Recognition of a DUF4843 domain-containing protein by a helical minibinder

A surface built from helices, strands and loops offers a binder mixed chemistry. On this target, a DUF4843 domain-containing protein from Sphingobacteriaceae, aromatic rings lie among acidic side chains and small polar residues. The problem is to cover such a surface closely while repaying the cost of stripping water from it.

Target sequence: MKKRTIYGLLALLLILGCKEDERLMFEDEASVYFGAQLNNGGFYSLDSLNYSFAFEPEEVEQDTFYVYCRITGLAADHDRRINFVADEGNDAKSGYHYEILNPLIPAGQYGNDIAIVLYRQPGLRDSLVTALLRIKDSEDLRAGYNDTGAQPVGRSEYTRREFKFTITDQLLKPTNWDSSWLSSFGEYSEVKIRFISSVTGYTSWGSNPLPQDRNFIVQTAYQALYNYEQENGDLIDENGNPVKFY

Starting binder, 67 residues: MKKEFTFMEALARNREIFRAFRHGRFAEGERLMQELFDEADDPDSPLMQHFRNVLEYAREHNRRLHR

Co-folded model of the target and the binder:
């Protein structure tokens, strides 16, 4: 038997063996979880996002944000579905307030940016709705590791299986304004928060950013207000007062 | 021709670029950013440097969110 024939037969056996092993491994070990989009370097919290359409022009009727999911184990040769389950207590409704577009890990990939479309429903002018999404087992992927049980308390207060988001069209005073922003920006006003958001891109009010992100937001807003005032005079808030930071 | 941007004109362009980065359209955001600074009569002015710093920060921040 020639060496080429032996290698051909061996390659066939390896293919068959790999197929069997891959099936057993993926059925038992592959899992999916929310990934590094919640990294310590971002504006978002590790496990949540607060969204307001009030920072967008009136003609904007929808917006999309992305939540990264990733797997443990090997990439597959086919798409694998992620089972997102909305908590029954959610007042945000799938198909009405939001839609999850691509709840899968594509063939050959170790992760995916999951697109969540948000809809500017009229009721959001008077309300804020909340969705808590949980990853559950699917036919293709197990729900992944939860850091809360395995990590030191100070680092592991988030879960990799849950993601919470809020949707509103209100410009509400953030619950953390007085505790977190008053010393840098002074008293809350709607014009003030819109200005800061417009010039920094920061819109995740209510969550505390990392210290370096906070420093960026403050320094950027101060410089931007100065630059605005050089061309336009005082920025005037909804109460007729000049916007001042202190 | 080159343009002297007002604060509000440059801010409007920045907001368009912010939206591109937020949606993970980094190539589009980079192109829009290049166009903005190519149109400026003084891309190194204090105003334009302020917007450059903000846009660079926003790009890096959103790349982390889309990883």
């Amino acid at each position: 038997m020639k060496k080429r024939t032996i290698y051909g037969l061996l390659a066939l056996l390896l293919i068959l063996g790999c197929k069997e092993d891959e099936r057993l491994m993926f059925e038992d070990e592959a899992s999916v979880y929310f990934g590094a989009q919640l990294n310590n370097g971002g504006f978002y919290s590790l496990d949540s996002l607060n969204y307001s359409f009030a920072f967008e022009p009136e003609e904007v009727e929808q917006d999309t944000f992305y939540v990264y999911c990733r797997i443990t184990g090997l990439a597959a040769d086919h798409d694998r579905r992620i089972n997102f389950v909305a908590d029954e207590g959610n007042d945000a409704k799938s198909g009405y307030h939001y839609e999850i577009l691509n709840p899968l890990i594509p063939a050959g990939q170790y992760g995916n940016d999951i697109a969540i479309v948000l809809y500017r429903q009229p009721g959001l002018r008077d309300s804020l709705v909340t969705a808590l999404l949980r990853i559950k087992d699917s036919e293709d992927l197990r729900a992944g590791y939860n850091d809360t049980g395995a990590q030191p308390v100070g680092r592991s207060e988030y879960t990799r299986r849950e993601f919470k988001f809020t949707i509103t069209d209100q410009l509400l005073k953030p619950t953390n304004w007085d505790s977190s922003w008053l010393s840098s920006f002074g008293e809350y006003s709607e014009v003030k928060i819109r200005f800061i958001s417009s010039v920094t891109g920061y819109t995740s009010w209510g969550s505390n950013p990392l210290p370096q992100d906070r420093n960026f937001i403050v320094q950027t807003a101060y410089q931007a207000l100065y630059n605005y005032e050089q061309e336009n005079g005082d920025l005037i808030d909804e109460n007729g007062n000049p916007v001042k930071f202190y | 021709m080159k343009k002297e941007f007002t604060f509000m004109e440059a801010l409007a362009r920045n907001r368009e670029i912010f939206r591109a980065f937020r949606h993970g359209r980094f190539a589009e955001g980079e192109r829009l950013m290049q166009e903005l600074f190519d149109e400026a009569d003084d891309p190194d002015s204090p105003l334009m440097q302020h917007f450059r710093n903000v846009l660079e920060y926003a790009r890096e921040h959103n790349r982390r969110l889309h990883r």

Every structure and every change in affinity described here comes from computation, not measurement. Each candidate carries substitutions in the template, the best binder design so far.

1. Phe7→Tyr adds a hydroxyl to a ring in the binder's first helix that lies against target Phe195, Ala224, Asn227 and Tyr228; the residue also forms a backbone hydrogen bond with target Glu231. Predicted affinity falls. Tyrosine keeps only the Ala224 and Asn227 contacts, suggesting that the hydroxyl is poorly accommodated.

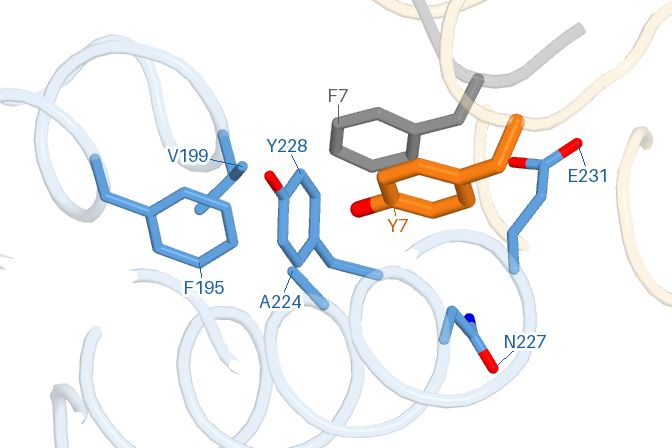
Phe7→Tyr beside target Phe195, Ala224, Asn227 and Tyr228, with the old side chain gray, the new one orange and target residues blue. Here and below, any dashes link polar atoms that lie close in one sampled model; a bond that most other predictions lack is treated as absent in the text.

2. Phe7→Met exchanges the same ring, seated by target Phe195 and Tyr228, for a flexible thioether chain. Predicted affinity falls steeply. The binder cannot be placed reliably, so no contacts can be read, but hydrophobicity alone appears insufficient here.

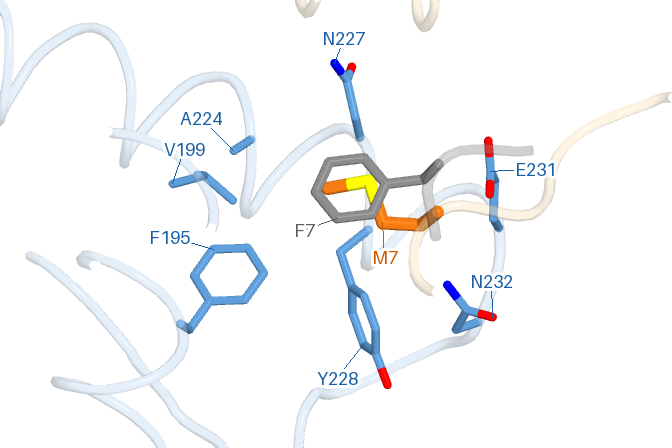
Phe7→Met with target Phe195, Val199, Tyr228 and Glu231.

3. Tyr57→Leu and His61→Phe alter the binder's third helix. The tyrosine touches target Phe43, Asp213 and Phe216 and hydrogen-bonds to Asp213, while the histidine meets target Gly42. The result is a large fall in predicted affinity, with no dependable binding geometry. Both substitutions remove polar groups, but their effects cannot be separated.

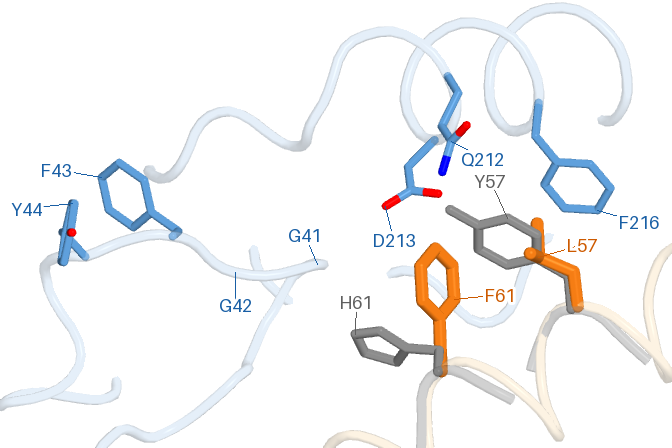
Tyr57→Leu and His61→Phe with target Gly42, Phe43, Asp213 and Phe216.

4. Tyr57→Glu replaces only the ring that spans target Phe43, Asp213 and Phe216. Predicted affinity drops sharply, and the complex is too uncertain to interpret. Plausibly, glutamate both gives up aromatic packing and brings a like charge toward target Asp213.

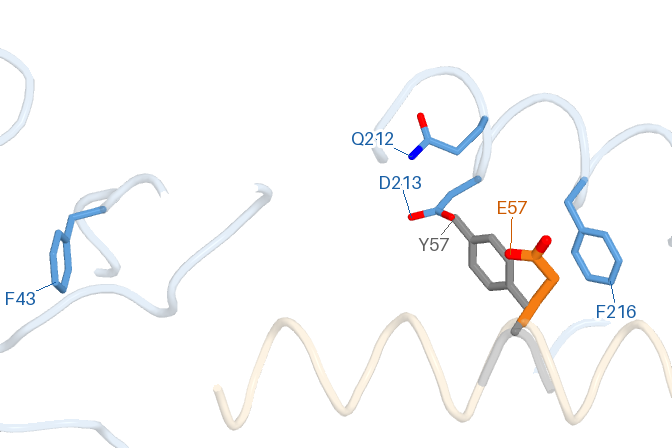
Tyr57→Glu with target Phe43, Gln212, Asp213 and Phe216.

5. His61→Arg lengthens the side chain resting against target Gly42. Predicted affinity rises, and this candidate becomes the template. The arginine forms a salt bridge with target Asp213, which its reach and dependable positive charge probably make possible.

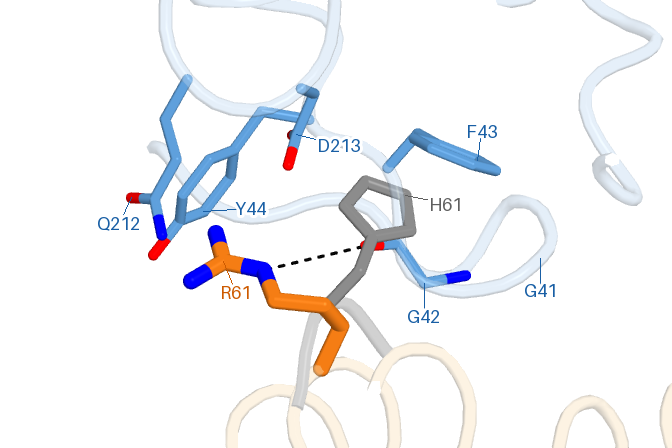
His61→Arg with target Gly42, Phe43 and Asp213.

6. Leu11→Glu and Phe18→His make the first helix more polar, where leucine covers target Ser198 and Val199 and phenylalanine covers target Val199, Thr200 and Gly201. Predicted affinity is essentially unchanged, and the template stays. Glutamate hydrogen-bonds to Ser198, histidine retains Thr200 and Gly201, and binder Arg64 gains a salt bridge to target Asp213. These polar gains may offset lost packing around target Val199.

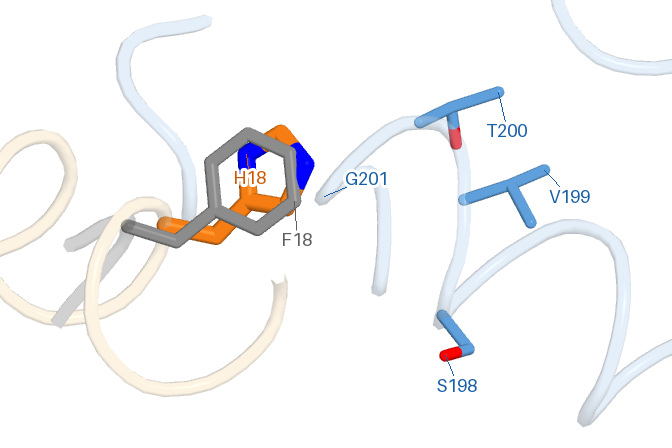
Phe18→His with target Ser198, Val199, Thr200 and Gly201.

7. Phe7→Tyr returns in the Arg61 template, where the phenylalanine touches target Val199 as well as its earlier partners. Again predicted affinity falls. Most contacts survive this time, but the one with target Phe195 is lost in both tyrosine candidates, hinting that the unsubstituted ring fits better there.

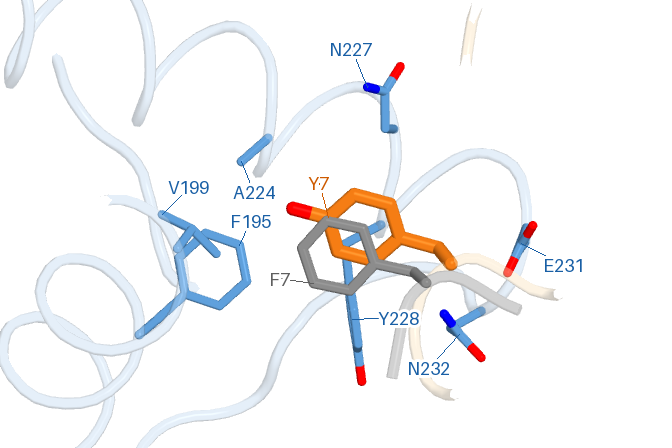
Phe7→Tyr with target Phe195, Val199, Ala224 and Tyr228.

8. Asn14→Gln extends a residue with no lasting target contact, and His50→Phe replaces a ring lying against target Thr220, Gln223 and Ala224. Predicted affinity rises, and both enter the template. Glutamine hydrogen-bonds to the backbone of target Ser198 and Val199, while phenylalanine keeps the histidine's partners. The longer amide, the less polar ring or both may be responsible.

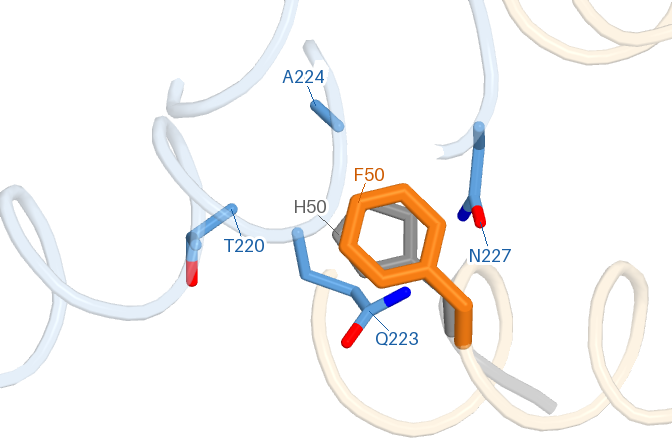
His50→Phe with target Thr220, Gln223, Ala224 and Asn227.

9. Arg15→Ala trims a side chain that grazes target Phe55 and Pro57, and Arg64→Trp replaces one salt-bridged to target Asp213. With predicted affinity about level, neither is kept. Alanine has no regular partner, and tryptophan makes a backbone hydrogen bond with target Arg155. That bond may balance the missing salt bridge and the contacts lost by binder Phe18 and His23.

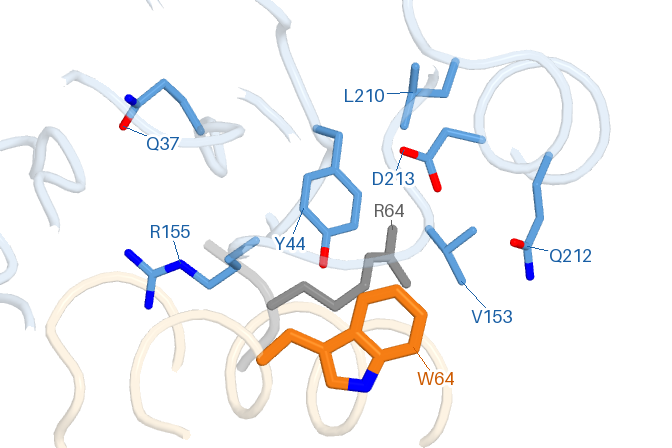
Arg64→Trp with target Tyr44, Arg155 and Asp213.

10. Val54→Asn puts an amide where a branched hydrocarbon touches target Phe216 and Thr220. Predicted affinity rises, giving a new template. Asparagine hydrogen-bonds to the backbone of target Val199, and binder Arg61 now bonds to the backbone of target Gly41 and Thr200 in place of its salt bridge. The gain probably reflects this wider network of main-chain recognition.

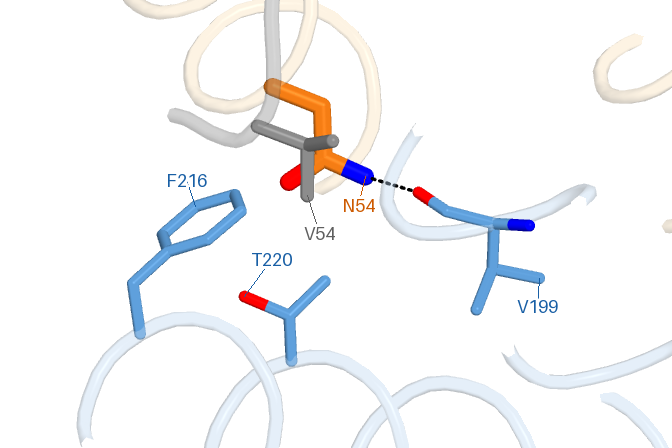
Val54→Asn with target Val199, Phe216 and Thr220.

11. Asn54→Ala removes the amide bonded to target Val199. A fall in predicted affinity follows. Alanine only brushes target Phe216 and Thr220, while binder Gln14 and Asn62 lose their bonds to target Ser198 and Gly41, respectively. The asparagine seems to support contacts beyond its own.

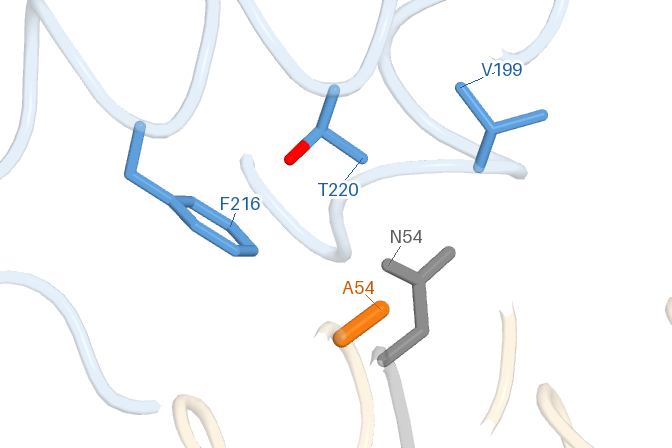
Asn54→Ala with target Val199, Phe216 and Thr220.

12. Asn54→Met offers a larger, nonpolar side chain in place of that same partner of target Val199. Predicted affinity falls. Methionine contacts target Thr200, Phe216 and Thr220, but binder Gln14, Arg61 and Asn62 each lose a bond to the target backbone. Added packing apparently cannot replace the amide's hydrogen bonding.

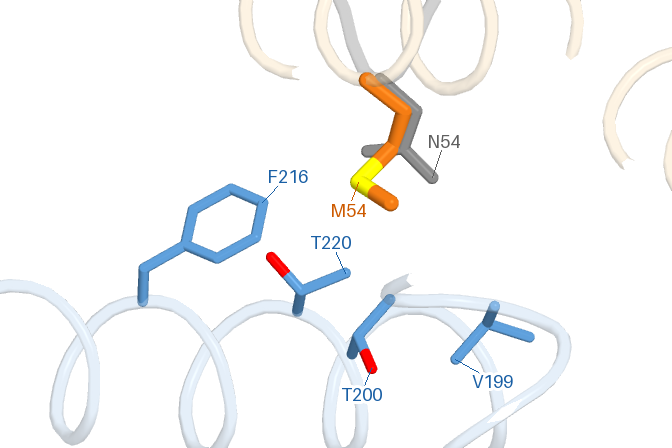
Asn54→Met with target Val199, Thr200, Phe216 and Thr220.

13. Ser45→Thr adds a methyl group to a binder loop residue without a persistent target partner. Predicted affinity holds roughly steady, and serine is retained. Threonine is equally disengaged, which probably explains the indifference.

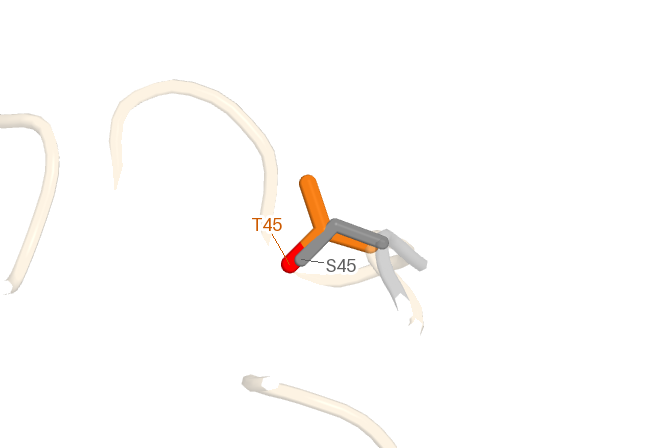
Ser45→Thr, with no target residue near enough to be drawn.

14. Phe18→Val shrinks the residue covering target Thr200 and Gly201. Alongside it, Arg61→His replaces a side chain that bonds to the backbone of target Gly41 and Thr200 and lies along target Gly42 and Phe43. Predicted affinity falls a long way. Valine has no stable contact, and histidine merely skims target Tyr44 and Asp213. Both may be too short, though their shares of the loss are unresolved.

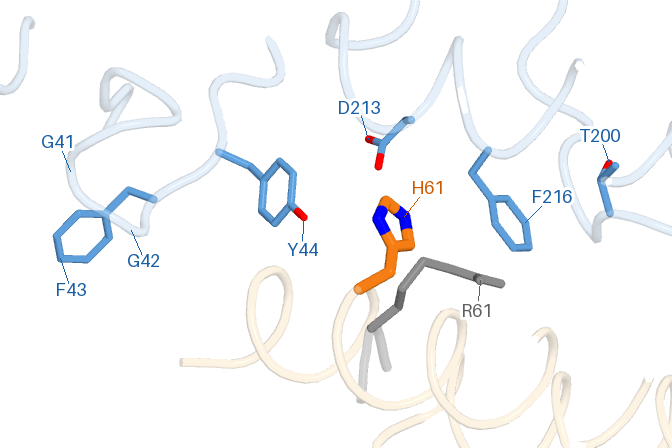
Arg61→His with target Gly41, Gly42, Phe43, Thr200 and Asp213.

15. Leu11→Ser places a small hydroxyl side chain where leucine covers target Ser198 and Val199. This lowers predicted affinity. Serine scarcely reaches either residue, and binder Gln14 and Asn54 each lose a bond to that stretch of backbone. Since glutamate is tolerated in candidate 6, albeit in a pair and on an earlier template, lost bulk is a likelier cause than polarity.

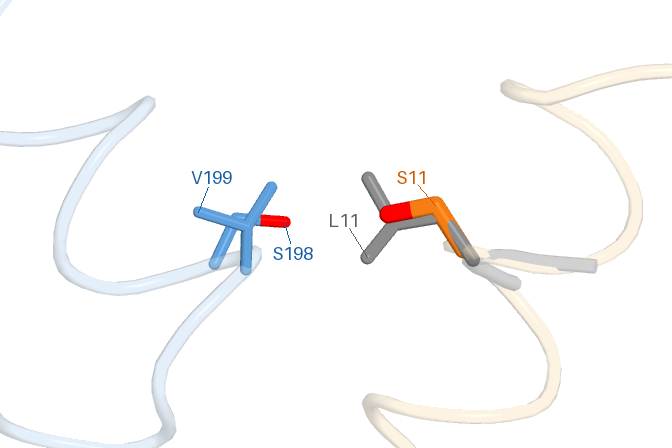
Leu11→Ser with target Ser198 and Val199.

16. Arg15→Gln changes a residue in glancing contact with target Phe55 and Ser198, and Asn54→Val replaces the amide bonded to target Val199. Predicted affinity falls for the pair. Both new residues touch the target only lightly, and binder Arg61 regains its salt bridge to target Asp213 while leaving target Phe43 and Thr200. Candidate 10 suggests that the valine accounts for at least part of the fall.

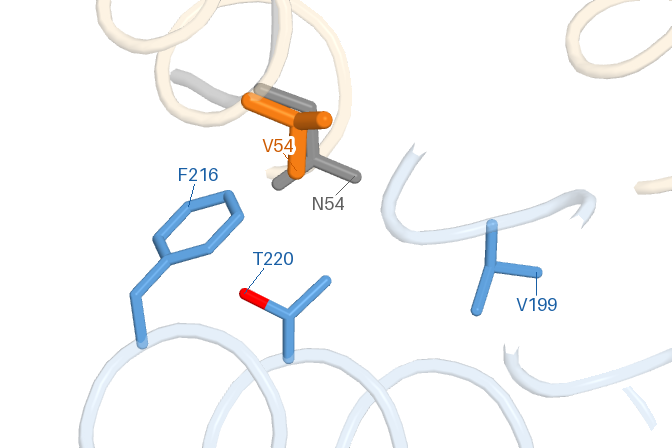
Asn54→Val with target Val199, Phe216 and Thr220.

The best design is candidate 10, which combines Asn14→Gln, His50→Phe, Val54→Asn and His61→Arg. Its predicted affinity is far above that of the starting binder, and its interface is modelled with confidence.

Final sequence: MKKEFTFMEALARQREIFRAFRHGRFAEGERLMQELFDEADDPDSPLMQFFRNNLEYARERNRRLHR

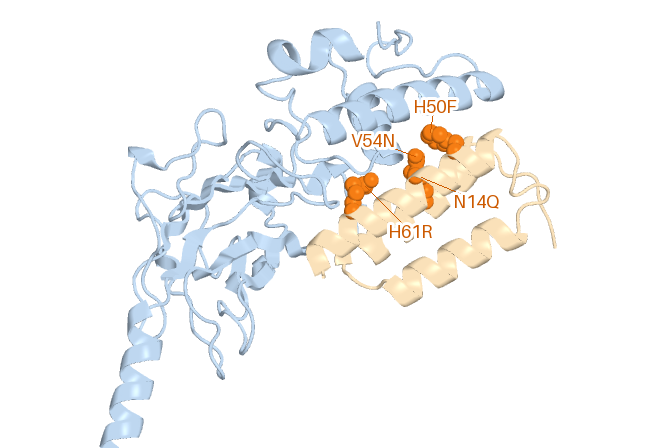
The final complex, with the target pale blue, the binder pale orange and side chains that differ from the start as orange spheres.

The predictions favor a binder that combines aromatic packing with hydrogen bonds to the target's main chain. Binder position 7 prefers phenylalanine, beside target Phe195 and Tyr228, and position 57 is best left as tyrosine, beside target Asp213 and Phe216. Asparagine at 54 and arginine at 61 engage the backbone of target Val199, Thr200 and Gly41. Binder Gln14 and Phe50 are favored as a pair, and positions 11 and 18 appear to need enough bulk to reach the target from Ser198 to Gly201. Binder Arg19 and Arg22 pair with target Glu56, though their contribution is untested.

The predictions disfavor tyrosine or methionine at binder position 7, glutamate at 57, serine at 11, and shortening 18 and 61 together. At 54, every nonpolar residue tried gives lower predicted affinity than the amide, despite the hydrophobic side chains nearby.